Scientist: The surface the binder covers is mostly helical, with one loop at its edge. It mixes small greasy residues, mainly alanines and leucines, with charged glutamates and arginines. The target is a hydrolase from Actinomycetes, and the binder is a nanobody. These are the two chains we start from.

Target sequence: MSVTALDPNTALVVIDLQQGILAASTAPYPAREVLERSIALAGAFRAAKLPVVLVRVSFAADGGDVPPGRTEQNRGGAGPARPEGWDRLSAELLDPSDLVVTKHNWGAFHGTDLDVQLRRRGVTQIVLAGVATSIGVESTARAAHEHGYHVTLAVDAMSDLDAEAHRNSVQRIFPRLGETGTTEEVLALLAGSR

Starting nanobody sequence: QVQLQESGGGLVQAGGSLRLSCTASGRTISGYVIGWFRQAPGKDREFVAAIITFSGTTDNAGSVKGRFTISRDNAKNTVYLQMNSLKPEDTAVYYCAAGYYAELDPIEAYQYWGQGTQVTVSS

How does the nanobody sit on that surface?

Colleague: All three CDRs take part. I number both chains sequentially, so the nanobody positions don't follow an antibody scheme. In CDR1, the binder's R27 forms a salt bridge with target D95 and a hydrogen bond to the backbone of target L94, although target R46, a like charge, is close by. Next to it, T28 rests on target I39 and S30 on target E36. In CDR2, F54 covers target R37, A40, T183, E184 and L187, while S55 hydrogen-bonds to E184. In CDR3, Y100 lies against target G43, A44 and A47, and Y101 against L187 and A188. Framework residue N74 adds a hydrogen bond to E36.

Bear in mind that the structures, and every effect on binding we discuss, come from a prediction model and not from a laboratory test.

Scientist: Then trial 1 is S30R, in CDR1. It swaps a small polar side chain for a long, positively charged one. What happens?

Colleague: This change is predicted to be very harmful, so the parent sequence stays as it is. S30 makes a small contact with target E36. With arginine there, the model finds no dependable placement for the nanobody, so we can't say what R30 would touch. Opposite charges might have suggested a gain beside a glutamate. My inference is that the side chain is too large for this spot.

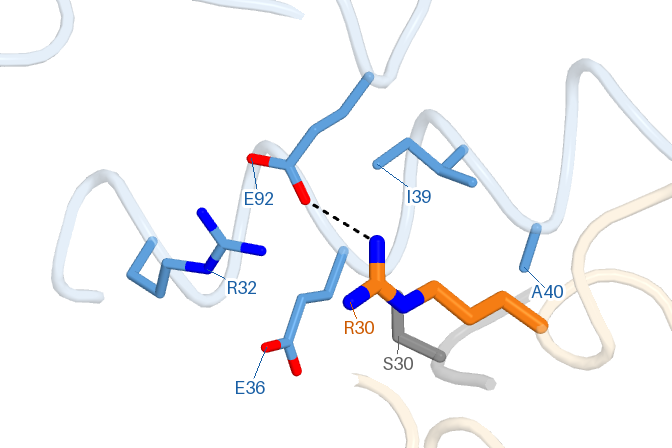
Close-up of S30R, with the old side chain in gray, the new one in orange and target residues R32, E36, I39, A40 and E92 in blue. Dashes in these pictures mark polar contacts in a single prediction; only those that persist from model to model count as bonds in the text.

Scientist: Trial 2 moves one residue along CDR1, to G31R. Glycine has no side chain at all, so this adds a lot of bulk and a positive charge. How does it fare?

Colleague: It is predicted to be harmful, and by a wide margin; the parent sequence is kept. G31 only grazes target I39 and A40. Once arginine replaces it, the predicted complex loses its definite arrangement. The likely reason is size, since a residue that lies close to the target with no side chain may leave little room for a long one.

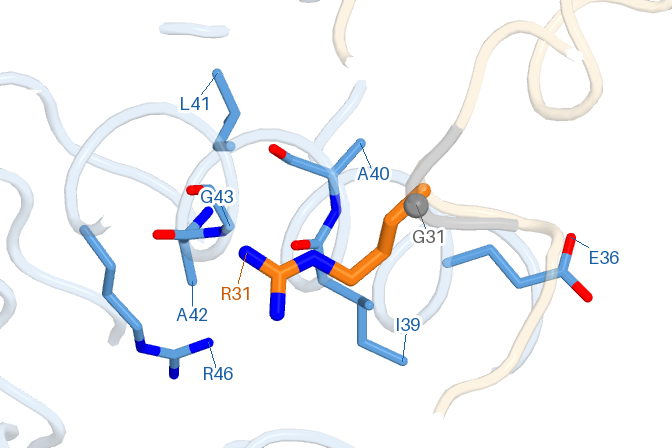
Close-up of G31R, the variant laid onto the earlier design's pose, with target residues E36, I39, A40, L41, A42, G43 and R46.

Scientist: Trial 3 returns to position 30 with S30D. Aspartate is much shorter than arginine and carries the opposite charge. Does that matter?

Colleague: The change is still predicted to be severely harmful, and S30 remains in the parent sequence. Again the serine's contact with target E36 is replaced by no reliable placement. A negative charge facing a glutamate should be repelled, which may explain it. Arginine and aspartate differ in size and in sign, but both put a full charge at position 30, and neither is tolerated in the predictions.

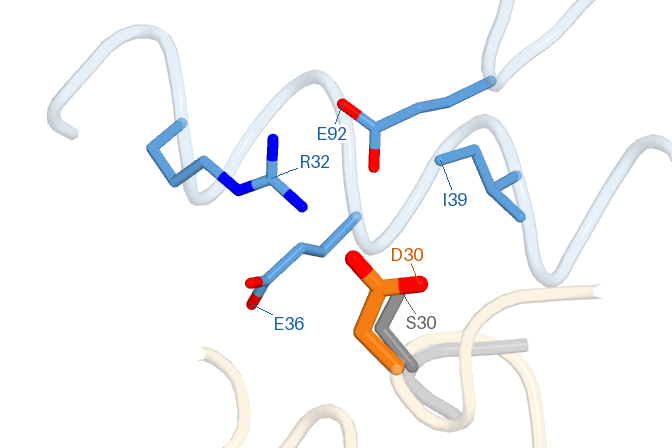
Close-up of S30D, the variant laid onto the earlier design's pose, with target residues R32, E36, I39 and E92.

Scientist: Trial 4 is R27Y, also in CDR1. It gives up a positive charge for a neutral aromatic ring. What is the prediction?

Colleague: Strongly harmful, so R27 stays in the parent sequence. The arginine has a salt bridge with target D95 and a hydrogen bond to the backbone of L94. Tyrosine can still form hydrogen bonds, but it has no positive charge to offer D95, and the model no longer commits to a binding arrangement. Losing that charge pairing is the probable cause. It seems to outweigh any relief from moving a like charge away from target R46.

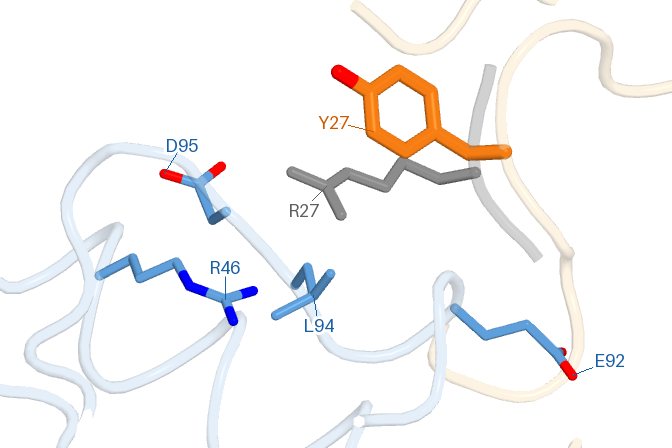
Close-up of R27Y, with target residues R46, E92, L94 and D95.

Scientist: Trial 5 goes to CDR3 with Y100L. Leucine is greasy too, but it is smaller and has neither ring nor hydroxyl. Is that enough?

Colleague: Not according to the model, where the change is predicted to be highly harmful. The parent sequence keeps Y100. This tyrosine lies across target G43, A44 and A47, a stretch of very small residues. With leucine, no trustworthy complex comes out. I infer that a broad aromatic ring covers such a flat, small-residue patch better than a compact greasy chain does.

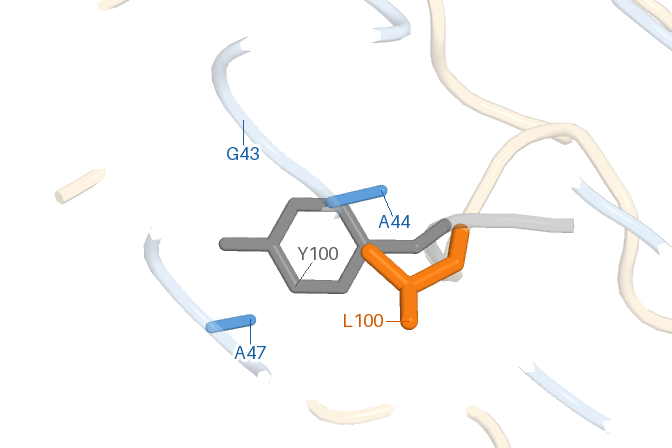
Close-up of Y100L, the variant laid onto the earlier design's pose, with target residues G43, A44 and A47.

Scientist: Trial 6 is Y101W, on the neighboring CDR3 residue. This one keeps an aromatic side chain but makes it bigger and removes the hydroxyl. Where does it land?

Colleague: It is predicted to be harmful to a large degree, and Y101 is retained. The tyrosine touches target L187 and A188. The tryptophan variant gives no settled position on the target, so its contacts are unknown. Extra size is a plausible culprit, though the lost hydroxyl could also contribute.

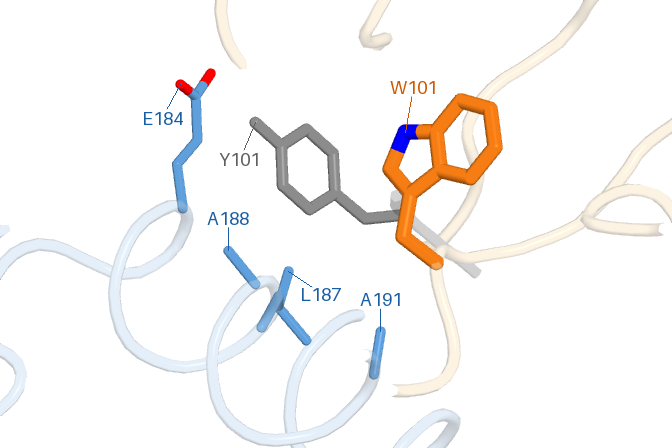
Close-up of Y101W, the variant laid onto the earlier design's pose, with target residues E184, L187, A188 and A191.

Scientist: Trial 7 tries the same position in the other direction, with Y101N: smaller, polar and without a ring. Does it do any better?

Colleague: No, this too is predicted to be very harmful, and the parent sequence is unchanged. Asparagine cannot replace the tyrosine's greasy surface against target L187 and A188, which probably accounts for the loss of a credible complex. Taken with tryptophan, it suggests that position 101 is sensitive both to a larger ring and to having no ring.

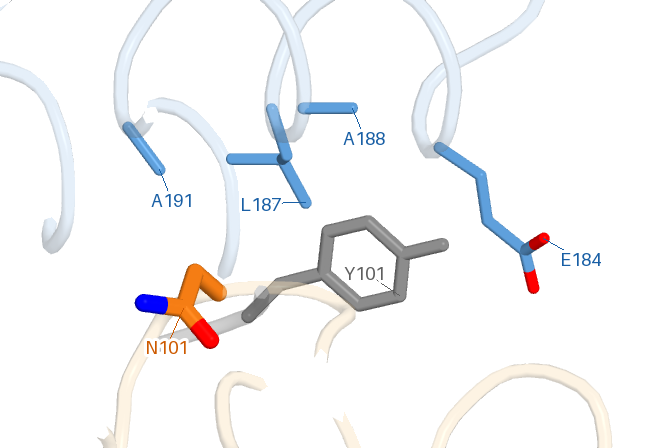
Close-up of Y101N, the variant laid onto the earlier design's pose, with target residues E184, L187, A188 and A191.

Scientist: Trial 8 is back at position 30, now with S30A. This removes only the hydroxyl and adds no charge. What does the model say?

Colleague: It is predicted to be helpful, so A30 is carried forward into the parent sequence. The contact is the same before and after: position 30 rests against target E36 in both cases. The contact list therefore doesn't explain the gain. One reading that fits all three variants here is that this spot suits a small, uncharged side chain and has no need of the serine's polar group.

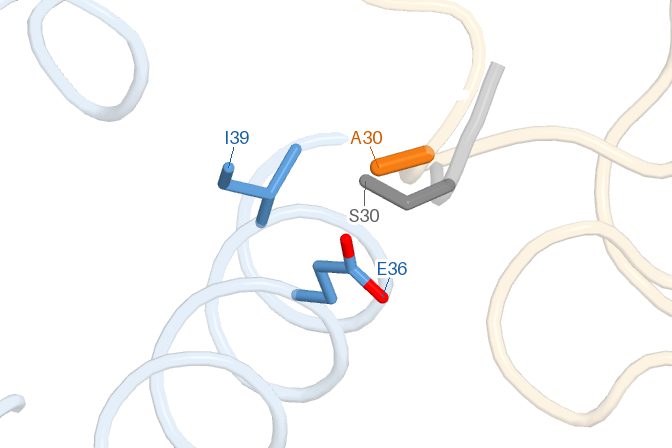
Close-up of S30A, with target residues E36 and I39.

Scientist: With A30 in place, trial 9 makes the change T57R in CDR2. It brings in a long, positively charged side chain. What is the effect?

Colleague: The change is predicted to be helpful, and R57 joins A30 in the parent sequence. T57 has no lasting contact with the target, whereas R57 forms a salt bridge with target E184. The new pairing of opposite charges is the natural explanation. Unlike S30R, this arginine starts from a position that was making no steady contact, so it displaces nothing useful.

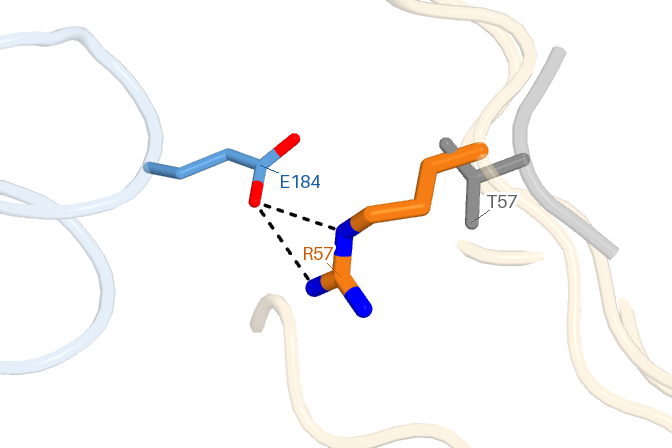
Close-up of T57R, with target residue E184.

Scientist: Trial 10 is E103A, in CDR3. It trims a negatively charged side chain to a methyl group. Does the prediction move?

Colleague: Barely, if at all: the change is predicted to be harmless, and E103 stays because alanine offers no clear advantage. Neither residue keeps a steady contact with the target. That fits a position whose side chain plays little direct part in the interface.

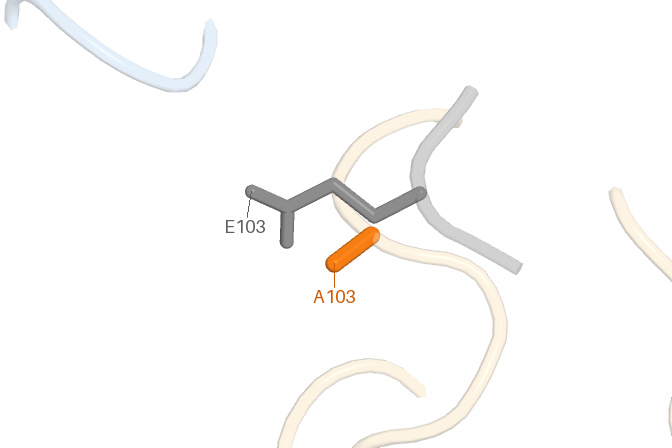
Close-up of E103A, with no target residue close enough to be drawn.

Scientist: Trial 11 is F54D, in CDR2. A large aromatic ring becomes a short, negatively charged side chain. How does that turn out?

Colleague: It is predicted to be extremely harmful, and the parent sequence keeps F54. In the current parent, this phenylalanine reaches target E36, R37, A40, T183, E184 and L187, the widest set of contacts of any binder residue. With aspartate the model can't place the nanobody with any assurance. Aspartate lacks the greasy bulk to cover that area, and its charge would probably be repelled by the two glutamates.

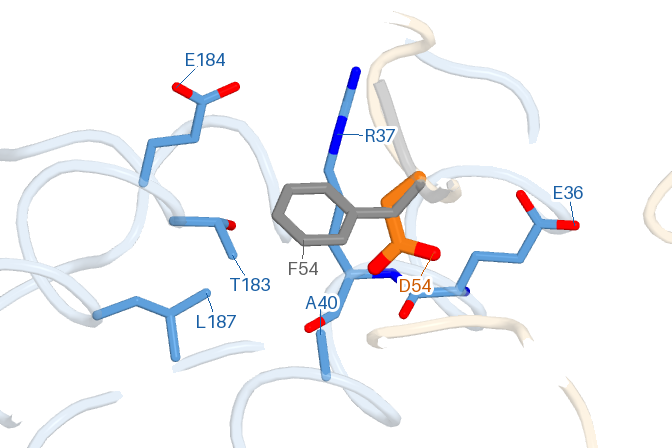
Close-up of F54D, the variant laid onto the earlier design's pose, with target residues E36, R37, A40, T183, E184 and L187.

Scientist: Trial 12 is next door, S55R. A positive charge is again being placed in CDR2. What comes of it?

Colleague: The change is predicted to be sharply harmful, so S55 remains. The serine hydrogen-bonds to target E184. R55 also reaches E184, and even forms a salt bridge with it, so the contacts alone don't explain the drop. One possibility is that R57 already pairs with that glutamate, and a second arginine nearby brings like charges together for little gain.

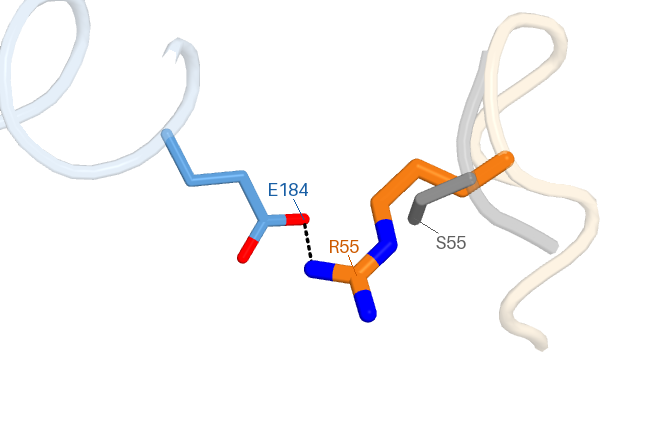
Close-up of S55R, with target residue E184.

Scientist: Trial 13 is F54V. Valine keeps the greasy character of phenylalanine but is smaller and not aromatic. Is that sufficient?

Colleague: It isn't; the change is predicted to be harmful on a large scale, and F54 is kept. Valine is probably too small to span the six target residues that phenylalanine touches, and the predicted complex becomes unreliable. Since aspartate fails as well, being greasy looks insufficient here without the size of the ring.

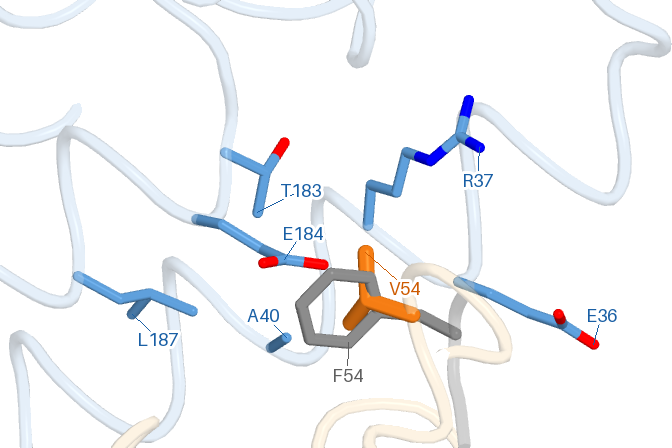
Close-up of F54V, the variant laid onto the earlier design's pose, with target residues E36, R37, A40, T183, E184 and L187.

Scientist: Trial 14 is S55P. Proline is uncharged and fairly small, but it is rigid and its side chain has no polar group. What follows?

Colleague: A heavily harmful effect is predicted, and the parent sequence holds on to S55. Proline's side chain can't make the serine's hydrogen bond to target E184, and no firm placement emerges. That lost bond is the simplest explanation, although proline's stiffness may also disturb the loop.

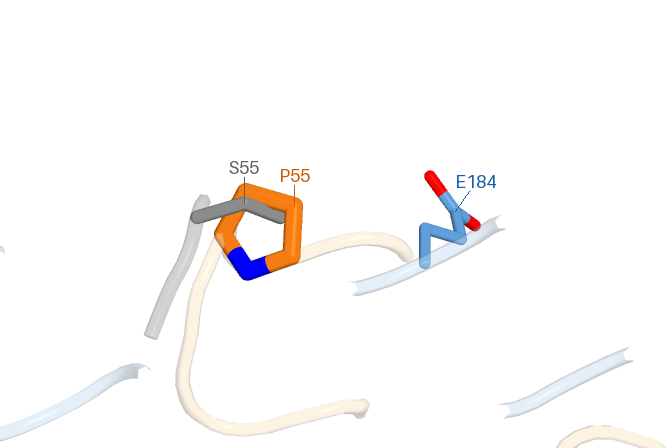
Close-up of S55P, with target residue E184.

Scientist: Trial 15 returns to CDR1 with T28K, which replaces a modest side chain with a long, positively charged one. What is the verdict?

Colleague: It is predicted to be harmful, though less drastically than the changes at F54 or S55. T28 stays. The threonine rests on target I39, while K28 gives up that contact and merely brushes target E92. The attraction between lysine and glutamate is apparently too weak here to repay the lost greasy contact.

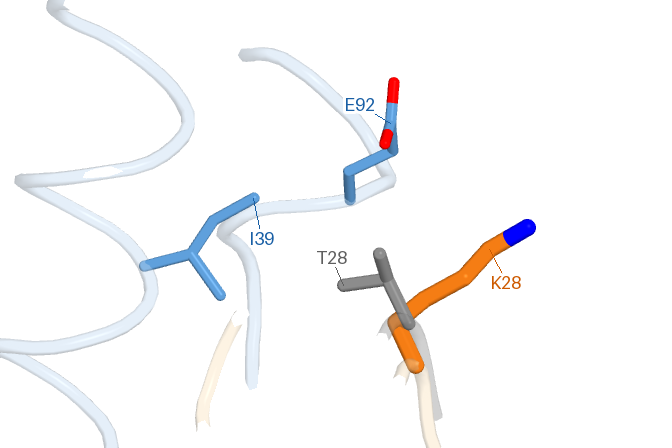
Close-up of T28K, with target residues I39 and E92.

Scientist: Trial 16 is P106S, in CDR3. A rigid residue gives way to a small, flexible, polar one. What does the model predict?

Colleague: The change is predicted to be helpful, and S106 enters the parent sequence. Neither the proline nor the serine has a steady contact with the target, so the contacts offer no reason for the gain. An indirect effect through the shape of the loop is possible, but nothing here shows it.

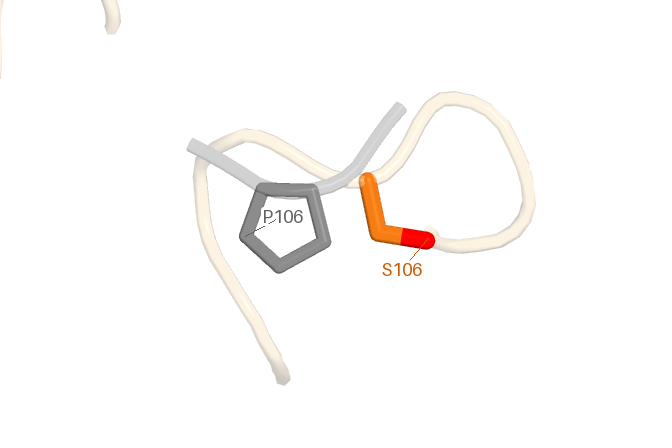
Close-up of P106S, with no target residue close enough to be drawn.

Scientist: Which design stands at the end, and how does it compare with the start?

Colleague: The best design is the starting nanobody with S30A, T57R and P106S. It is predicted to be far better than the start, with a confidently modelled interface.

Final nanobody sequence: QVQLQESGGGLVQAGGSLRLSCTASGRTIAGYVIGWFRQAPGKDREFVAAIITFSGRTDNAGSVKGRFTISRDNAKNTVYLQMNSLKPEDTAVYYCAAGYYAELDSIEAYQYWGQGTQVTVSS

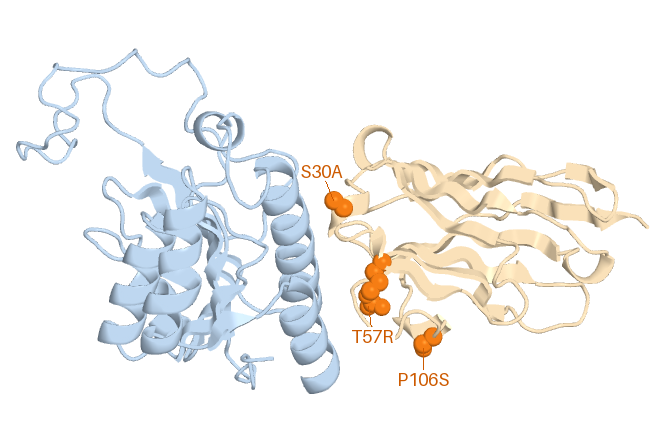
The whole final complex, with the target in pale blue, the binder in pale orange and the side chains that differ from the start as orange spheres.

Scientist: So what does this target want from a binder?

Colleague: The predictions favor large aromatic side chains over its small, greasy helical surface. F54 is the broadest anchor, and neither valine nor aspartate replaces it. Y100 and Y101 do similar work in CDR3, where leucine fails at 100, and both tryptophan and asparagine fail at 101.

They also favor charge only where it has a partner and room. R27 pairs with target D95, and R57 with target E184. S55 seems best left as a small polar residue that hydrogen-bonds to E184, since arginine fails there despite its salt bridge.

Near target E36 and I39, the predictions favor modest side chains: alanine at 30, glycine at 31 and threonine at 28. Long or charged replacements there are best avoided, even with a glutamate nearby. Away from the contacts, E103 tolerates alanine, and serine at 106 helps for reasons the contacts don't reveal.